The surface this binder covers has a mixed character: exposed hydrophobic side chains on helices, a cluster of acidic residues, several loops, and a stretch near the C terminus bearing a tryptophan and two prolines. It belongs to a DUF433 domain-containing protein from a Chloroflexota bacterium.

Target sequence: MPSGNQRPEFLTEHPHIIRLQGVHGGRPIVRGTGVSVQTIVALFKQNVSPEQIVEDYDGDLTFAQVYDALSYYYDHPGEIDQYLEENRAALEQGWQPPVSS

Starting design, a helical minibinder of 89 residues: NFLESFEKILKEIYKFISEIDKPDKALKIFFEEVYSEYLKHGKNSNSDDDEHDLREAARHLIRYITKKYGGSDGLKSLENLYIDFLHDR

The predicted pose of the binder on its target:
Amino acid sequence: MPSGNQRPEFLTEHPHIIRLQGVHGGRPIVRGTGVSVQTIVALFKQNVSPEQIVEDYDGDLTFAQVYDALSYYYDHPGEIDQYLEENRAALEQGWQPPVSS
Amino acid sequence: NFLESFEKILKEIYKFISEIDKPDKALKIFFEEVYSEYLKHGKNSNSDDDEHDLREAARHLIRYITKKYGGSDGLKSLENLYIDFLHDR
């Protein structure tokens, strides 16, 4: 009887980007996936190209979705940068992972 | 409990990653996103939705590692640990 498809979708002006209540704290995600916009932005800021991002997700994301997430970022840079800073601050409170560049 | 078991899985992933000579940038980003979600939910969690979010975040990380590194012997231990954690039997 449980249905995961009953969560309300909150649309944005970007056709591939939505929010789902209870998913990533309601932060922007790529519609139909669990991939957050901030993760795509983090990859891009580390010079992982959109082509490589699509390849790294191995069929779970399209180019249109990746570019729409980046477009959302440039329309809402303060919002996404704040989310990334919140994650960076949380990492400083924990043990240090070995893959920091 | 759930959070303690989840942190154990993250530490095992960390140990595996530390043995990689030059891990790719995407691996670093995926791990840090999962770990930061754990740190945020563990400190402020009041619901079963927090456990679901953490499980889904970890599932993607494990899937990426498995796909990228081709089921190396070290990763089979991680996959088994994750499966045992999910089923707890």

Every structure and effect described here comes from computer prediction, not measurement. Each round makes replacements in the current lead, the best binder so far. Positions always refer to the binder, and target residues are labelled as such.

Round 1 makes three replacements: E to Y at position 7, Y to L at position 14 and K to Q at position 28. Only Y14, on helix 1, has steady partners, target W95, P97 and P98. The variant is predicted to be a weaker binder. L14 misses target P97, and polar links to target Q38 and R27 disappear elsewhere. Leucine may fit this pose less well, but the other replacements could also contribute.

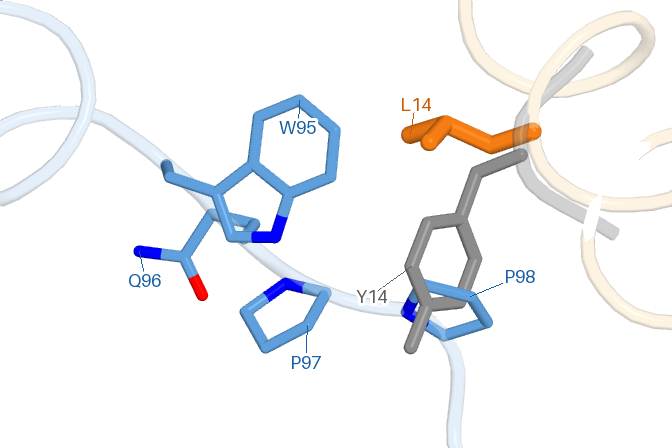
Y to L at position 14, with the old side chain gray, the new one orange, and target W95, Q96, P97 and P98 blue. Only one of the repeated predictions is pictured each time, with dashes for its possible hydrogen bonds; the description keeps to bonds found in a majority of the models.

Round 2 tries K to Y at positions 25 and 67. On helix 2, K25 lies against target Q46 and V48 and hydrogen-bonds to the former's backbone; on helix 3, K67 forms a salt bridge with target D58. When the tyrosines are introduced, predicted binding is greatly weakened. No reliable bound arrangement emerges. Plausibly, bulky neutral rings cannot stand in for flexible, charged lysines.

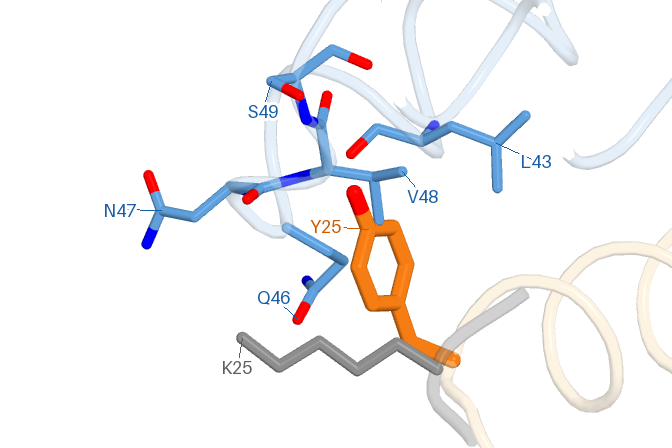
K to Y at position 25, overlaid on the earlier design's pose, near target Q46 and V48.

Round 3 pairs I to V at position 17, which has no steady target contact, with K to H at position 25, the lysine beside target Q46 and V48. The prediction marks this pair as affinity-reducing. H25 still hydrogen-bonds to target Q46, but the backbone bond and the contact with target V48 are gone. Histidine may lack the necessary reach.

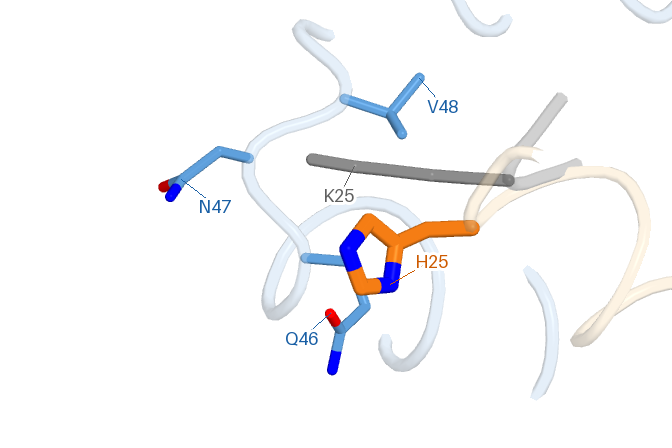
K to H at position 25, with target Q46, N47 and V48.

Round 4 combines E to Q at position 7, outside the interface, with K to E at position 67, the partner of target D58. This variant is expected to bind less strongly. E67 puts a negative charge beside that aspartate, and turning attraction into repulsion is the likely cost.

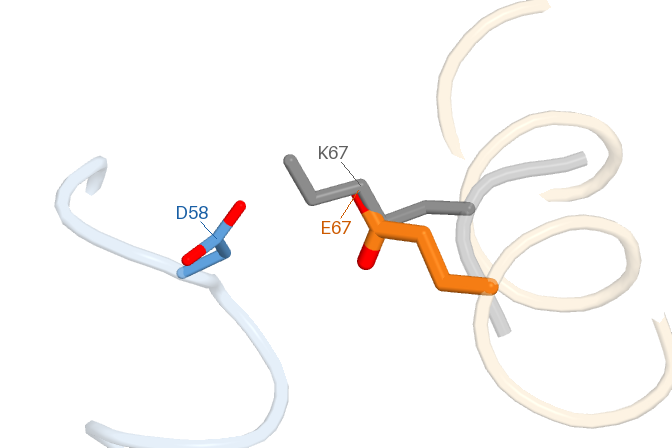
K to E at position 67, with target D58.

Round 5 brings E to W at position 33 and K to N at position 43. On helix 2, E33 hydrogen-bonds to target Q38 and N87 and rests on target T39; the loop residue K43 has no steady partner. The pair is instructive because it severely impairs predicted binding. The binder cannot be placed with confidence, perhaps because tryptophan is too large for this polar site.

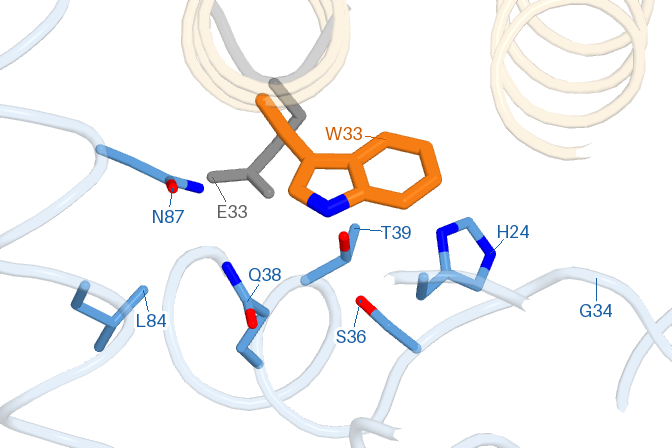
E to W at position 33, near target Q38, T39 and N87.

Round 6 makes L to K at position 10, E to H at position 32 and K to N at position 67. L10 has no steady target contact, E32 touches target L91, and K67 pairs with target D58. Judged against the current lead, the set confers sharply diminished binding in the prediction. With no trustworthy pose, the cause is uncertain, though removing the charge at position 67 is a reasonable suspect.

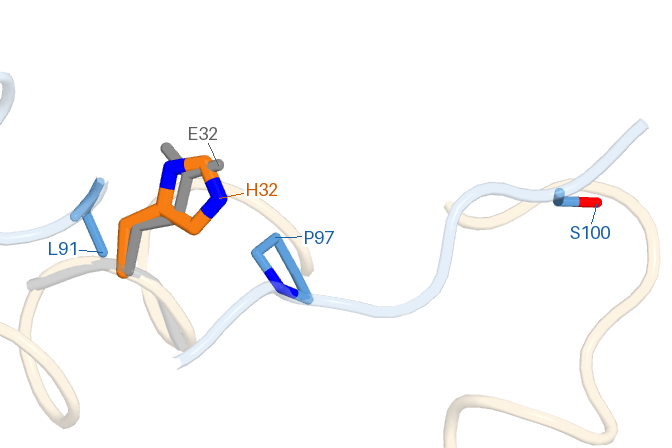
E to H at position 32, with target L91, P97 and S100.

Round 7 changes neighbours on helix 2: Y to K at position 35 and S to V at position 36. Y35 lies on target L91 and W95, while S36 touches target L91 and hydrogen-bonds to target N87. The variant is a stronger predicted binder and becomes the current lead. Both new side chains keep their packing partners, although valine gives up the hydrogen bond. Target W95 now meets binder L10 and L39 in place of Y14 and F31, and K11 reaches target P98. Better hydrophobic seating may explain the gain, which cannot be assigned to either replacement alone.

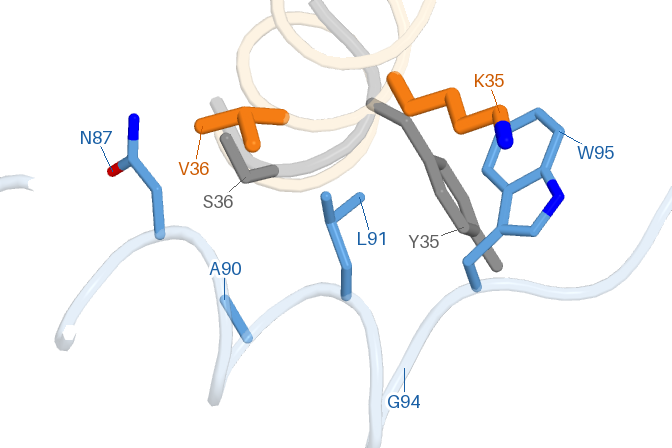
Y to K at position 35 and S to V at position 36, near target N87, L91 and W95.

Round 8 tries E to D at position 33 and K to R at position 35. In the new lead, E33 hydrogen-bonds to target T39, and K35 lies along target L91 and W95. With both introduced, predicted binding is essentially unchanged. D33 keeps the hydrogen bond and R35 keeps the packing, presumably because arginine, like lysine, has a hydrocarbon stem.

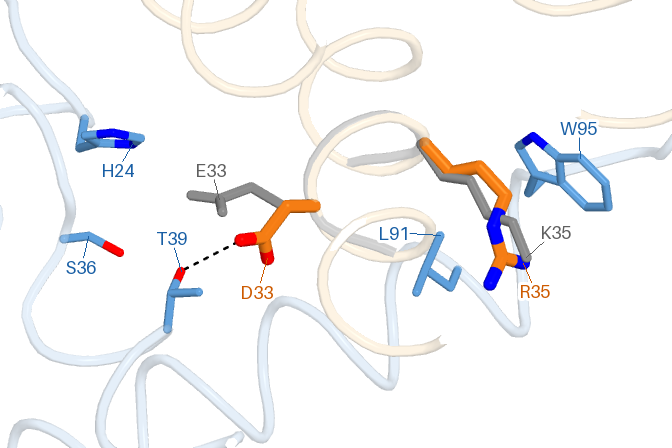
K to R at position 35 and E to D at position 33, near target T39, L91 and W95.

Round 9 makes L to K at position 10, Y to R at position 14 and D to Q at position 53. L10 touches target W95, Y14 covers target P97 and P98, and D53, on helix 3, meets target V23 and H24. The computed effect is strongly affinity-reducing. Neither K10 nor R14 holds a steady contact, and Q53 has only a hydrogen bond to target H24. Charged groups probably suit the tryptophan and prolines poorly here, but lost packing on helix 3 may matter too.

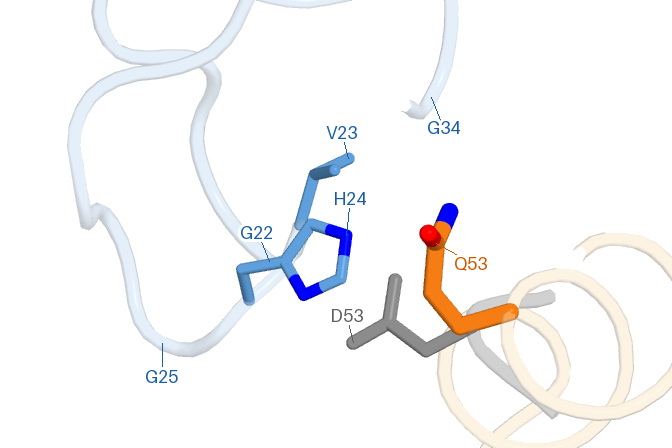
D to Q at position 53, near target V23 and H24.

Round 10 pairs K to N at position 11 with R to K at position 63. K11 touches target P98, while R63 forms salt bridges with target D58 and D60 and bonds to the former's backbone. The variant is expected to bind about as strongly as the current lead. N11 still meets the proline, and K63 retains the backbone bond and the bridge to target D60, so either positive side chain seems to serve.

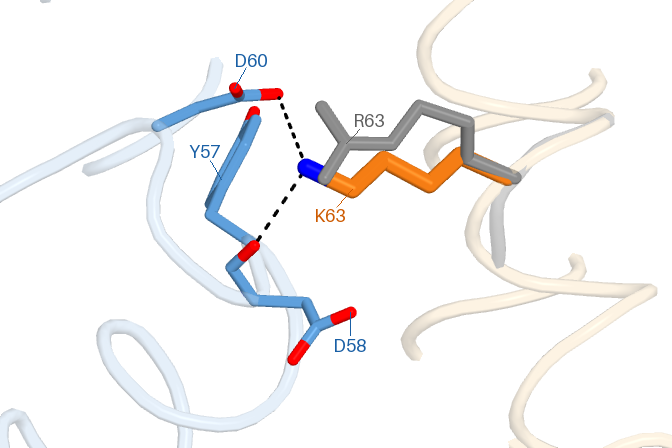
R to K at position 63, with target Y57, D58 and D60.

Round 11 brings E to Y at position 37, D to E at position 49 and R to F at position 63. E37 hydrogen-bonds to target H24, D49 pairs with target R7, and R63 with target D58 and D60. The set merits attention because it impairs modelled binding. Y37 keeps its hydrogen bond, but E49 and F63 merely rest against target G22 and D58, respectively. The missing salt bridges are the likely cause.

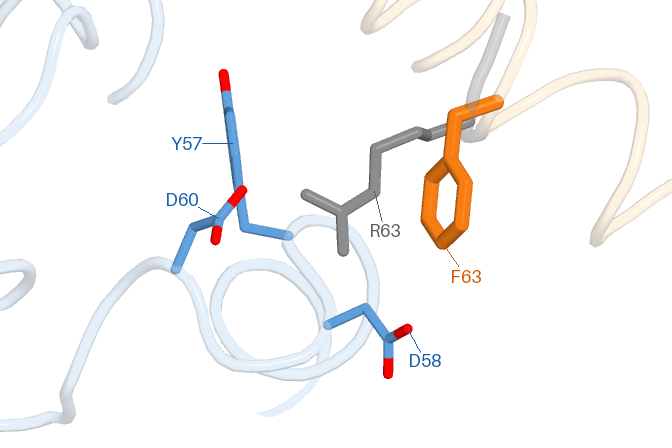
R to F at position 63, with target Y57, D58 and D60.

Round 12 makes A to T at position 26, H to Y at position 60 and R to K at position 63. A26 only grazes target L43 and D56, H60 touches target Y57 and hydrogen-bonds to target D60, and R63 bridges target D58 and D60. Against the current lead, the set confers improved predicted binding, and all three replacements are carried forward.

T26 now packs against both neighbours and hydrogen-bonds to target D56. Y60 spans target G34, V35, Y57 and D60, bonding to the glycine's backbone. K63 behaves as in round 10, where the outcome was neutral, so the gain probably comes from position 26, position 60 or both. At each, a larger side chain fills space and supplies a hydroxyl group.

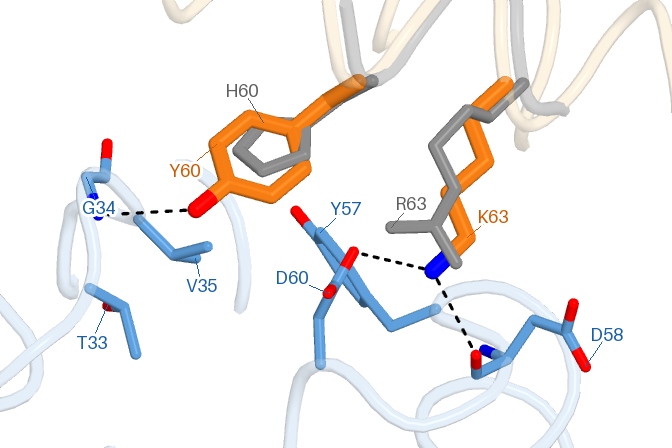
H to Y at position 60 and R to K at position 63, near target G34, V35, Y57, D58 and D60.

Round 13 tries K to R at position 43 and D to I at position 50, neither in steady contact with the target. The variant is predicted to be an equally effective binder. The new side chains also stay clear of the target, which probably explains the tolerance.

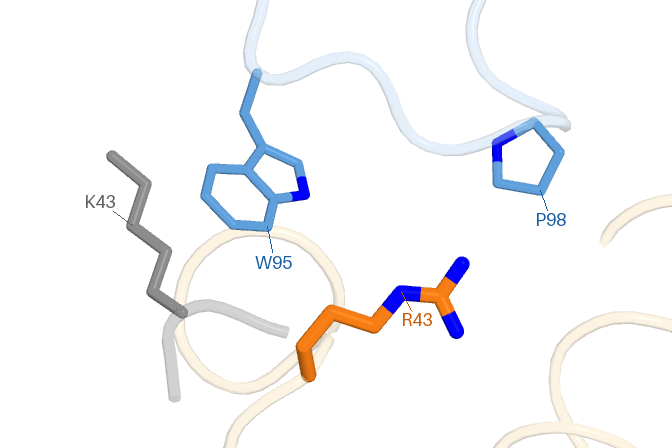
K to R at position 43, with the old binder overlaid on the new pose and target W95 and P98 drawn.

Round 14 combines L to D at position 10, Y to D at position 14 and K to H at position 63. L10 and Y14 cover target W95, P97 and P98, and K63 engages target D58 and D60. Once these are introduced, predicted binding is weakened. Neither new aspartate holds a target contact, and H63 hydrogen-bonds to target D58 but forms no salt bridge. Lost hydrophobic cover and lost charge pairing may both contribute.

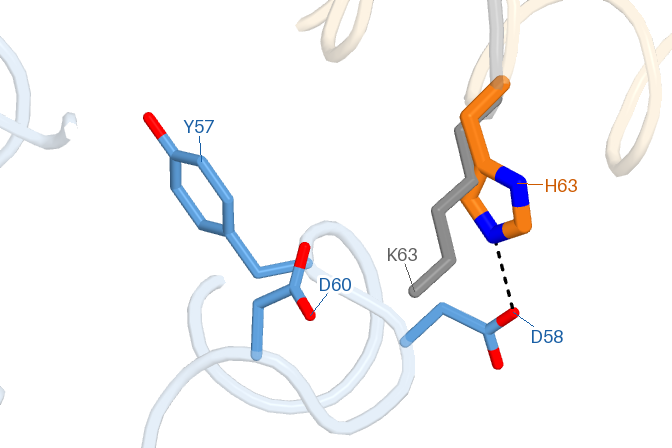
K to H at position 63, with target Y57, D58 and D60.

Round 15 shortens two side chains: I to V at position 29 and E to D at position 56. I29 sits against target A42, L43 and Q46, while E56 just brushes target G34. The pair is computed to be affinity-neutral. The new aspartate remains marginal, and V29 keeps target A42 and L43, suggesting that these hydrophobic contacts suffice.

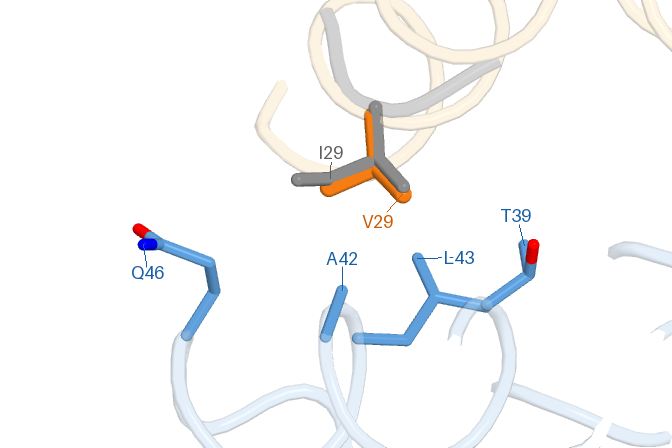
I to V at position 29, with target T39, A42, L43 and Q46.

Round 16 makes T to S at position 26 and D to T at position 53. T26 contacts target L43 and D56, and D53 contacts target V23 and H24. The variant is expected to bind about as well as the current lead. S26 keeps the hydrogen bond to target D56, and T53 still touches target H24. New contacts from binder F30 and E33 may offset the lost packing.

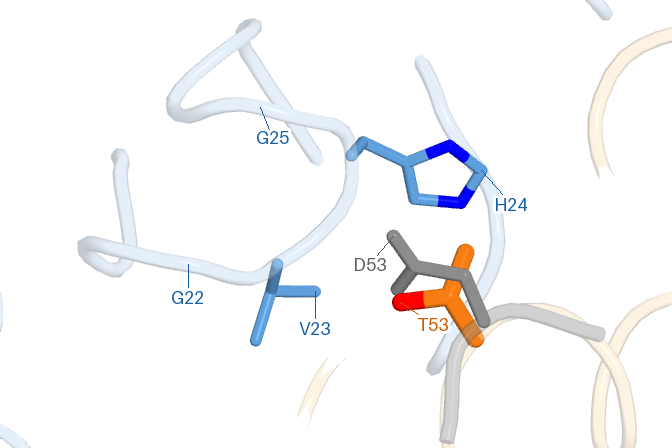
D to T at position 53, with target G22, V23, H24 and G25.

Round 17 pairs Y to D at position 14 with V to T at position 36. Y14 lies on target P97 and P98, and V36 on target N87 and L91. The pair is worth a look because it hardly moves predicted binding. D14 leaves the prolines, and T36 keeps only target N87. Y14 thus appears dispensable in this lead, pointing to positions 10 and 63 for the loss in round 14.

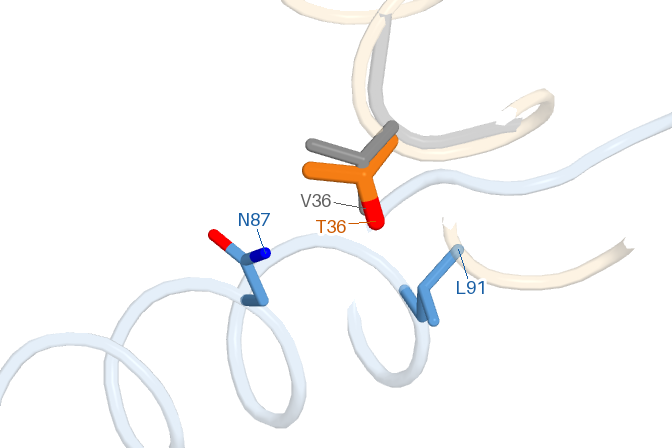
V to T at position 36, with target N87 and L91.

Round 18 tries E to D at position 33, beside target T39, and V to A at position 36, beside target N87 and L91. Judged against the current lead, the pair confers no appreciable change in predicted binding. D33 preserves the hydrogen bond to target T39, while A36 loses target L91. That contact seems optional, perhaps because other binder residues also cover the leucine.

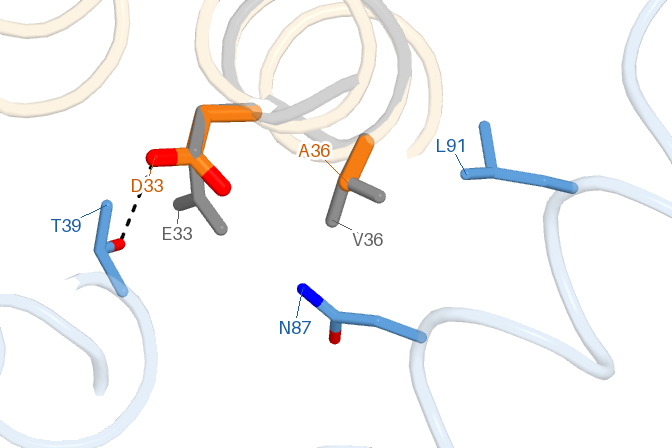
E to D at position 33 and V to A at position 36, with target T39, N87 and L91.

The best design overall comes from round 12. It differs from the start by T26, K35, V36, Y60 and K63, and is predicted to bind far better, with a confidently modelled interface.

Final sequence: NFLESFEKILKEIYKFISEIDKPDKTLKIFFEEVKVEYLKHGKNSNSDDDEHDLREAARYLIKYITKKYGGSDGLKSLENLYIDFLHDR

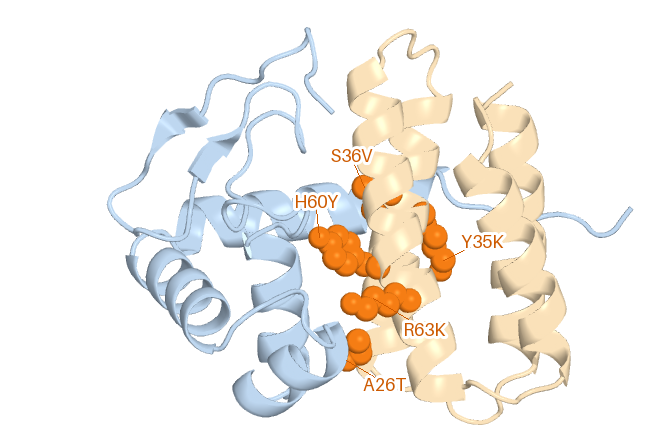
The whole final complex, with the target pale blue, the binder pale orange and the side chains that differ from the start as orange spheres.

For this target, the predictions favor positive side chains facing the acidic cluster of target E55, D58 and D60: lysine or arginine at position 63 and lysine at 67. Nearby, they favor tyrosine at 60 together with a small hydroxyl-bearing residue at 26. Along helix 2, they favor lysine at 25, a branched hydrophobic residue at 29 and either acidic residue at 33. Around target L91 and W95, the preferred combination is leucine at 10, a long-stemmed lysine or arginine at 35 and a small residue at 36, supported by binder L39, which was never varied.

Since replacements always come in groups, the warnings are inferences too. The predictions argue against removing or reversing the positive charge at 63 or 67, putting a ring at 25 or tryptophan at 33, and placing a charge at position 10, where the binder meets target W95.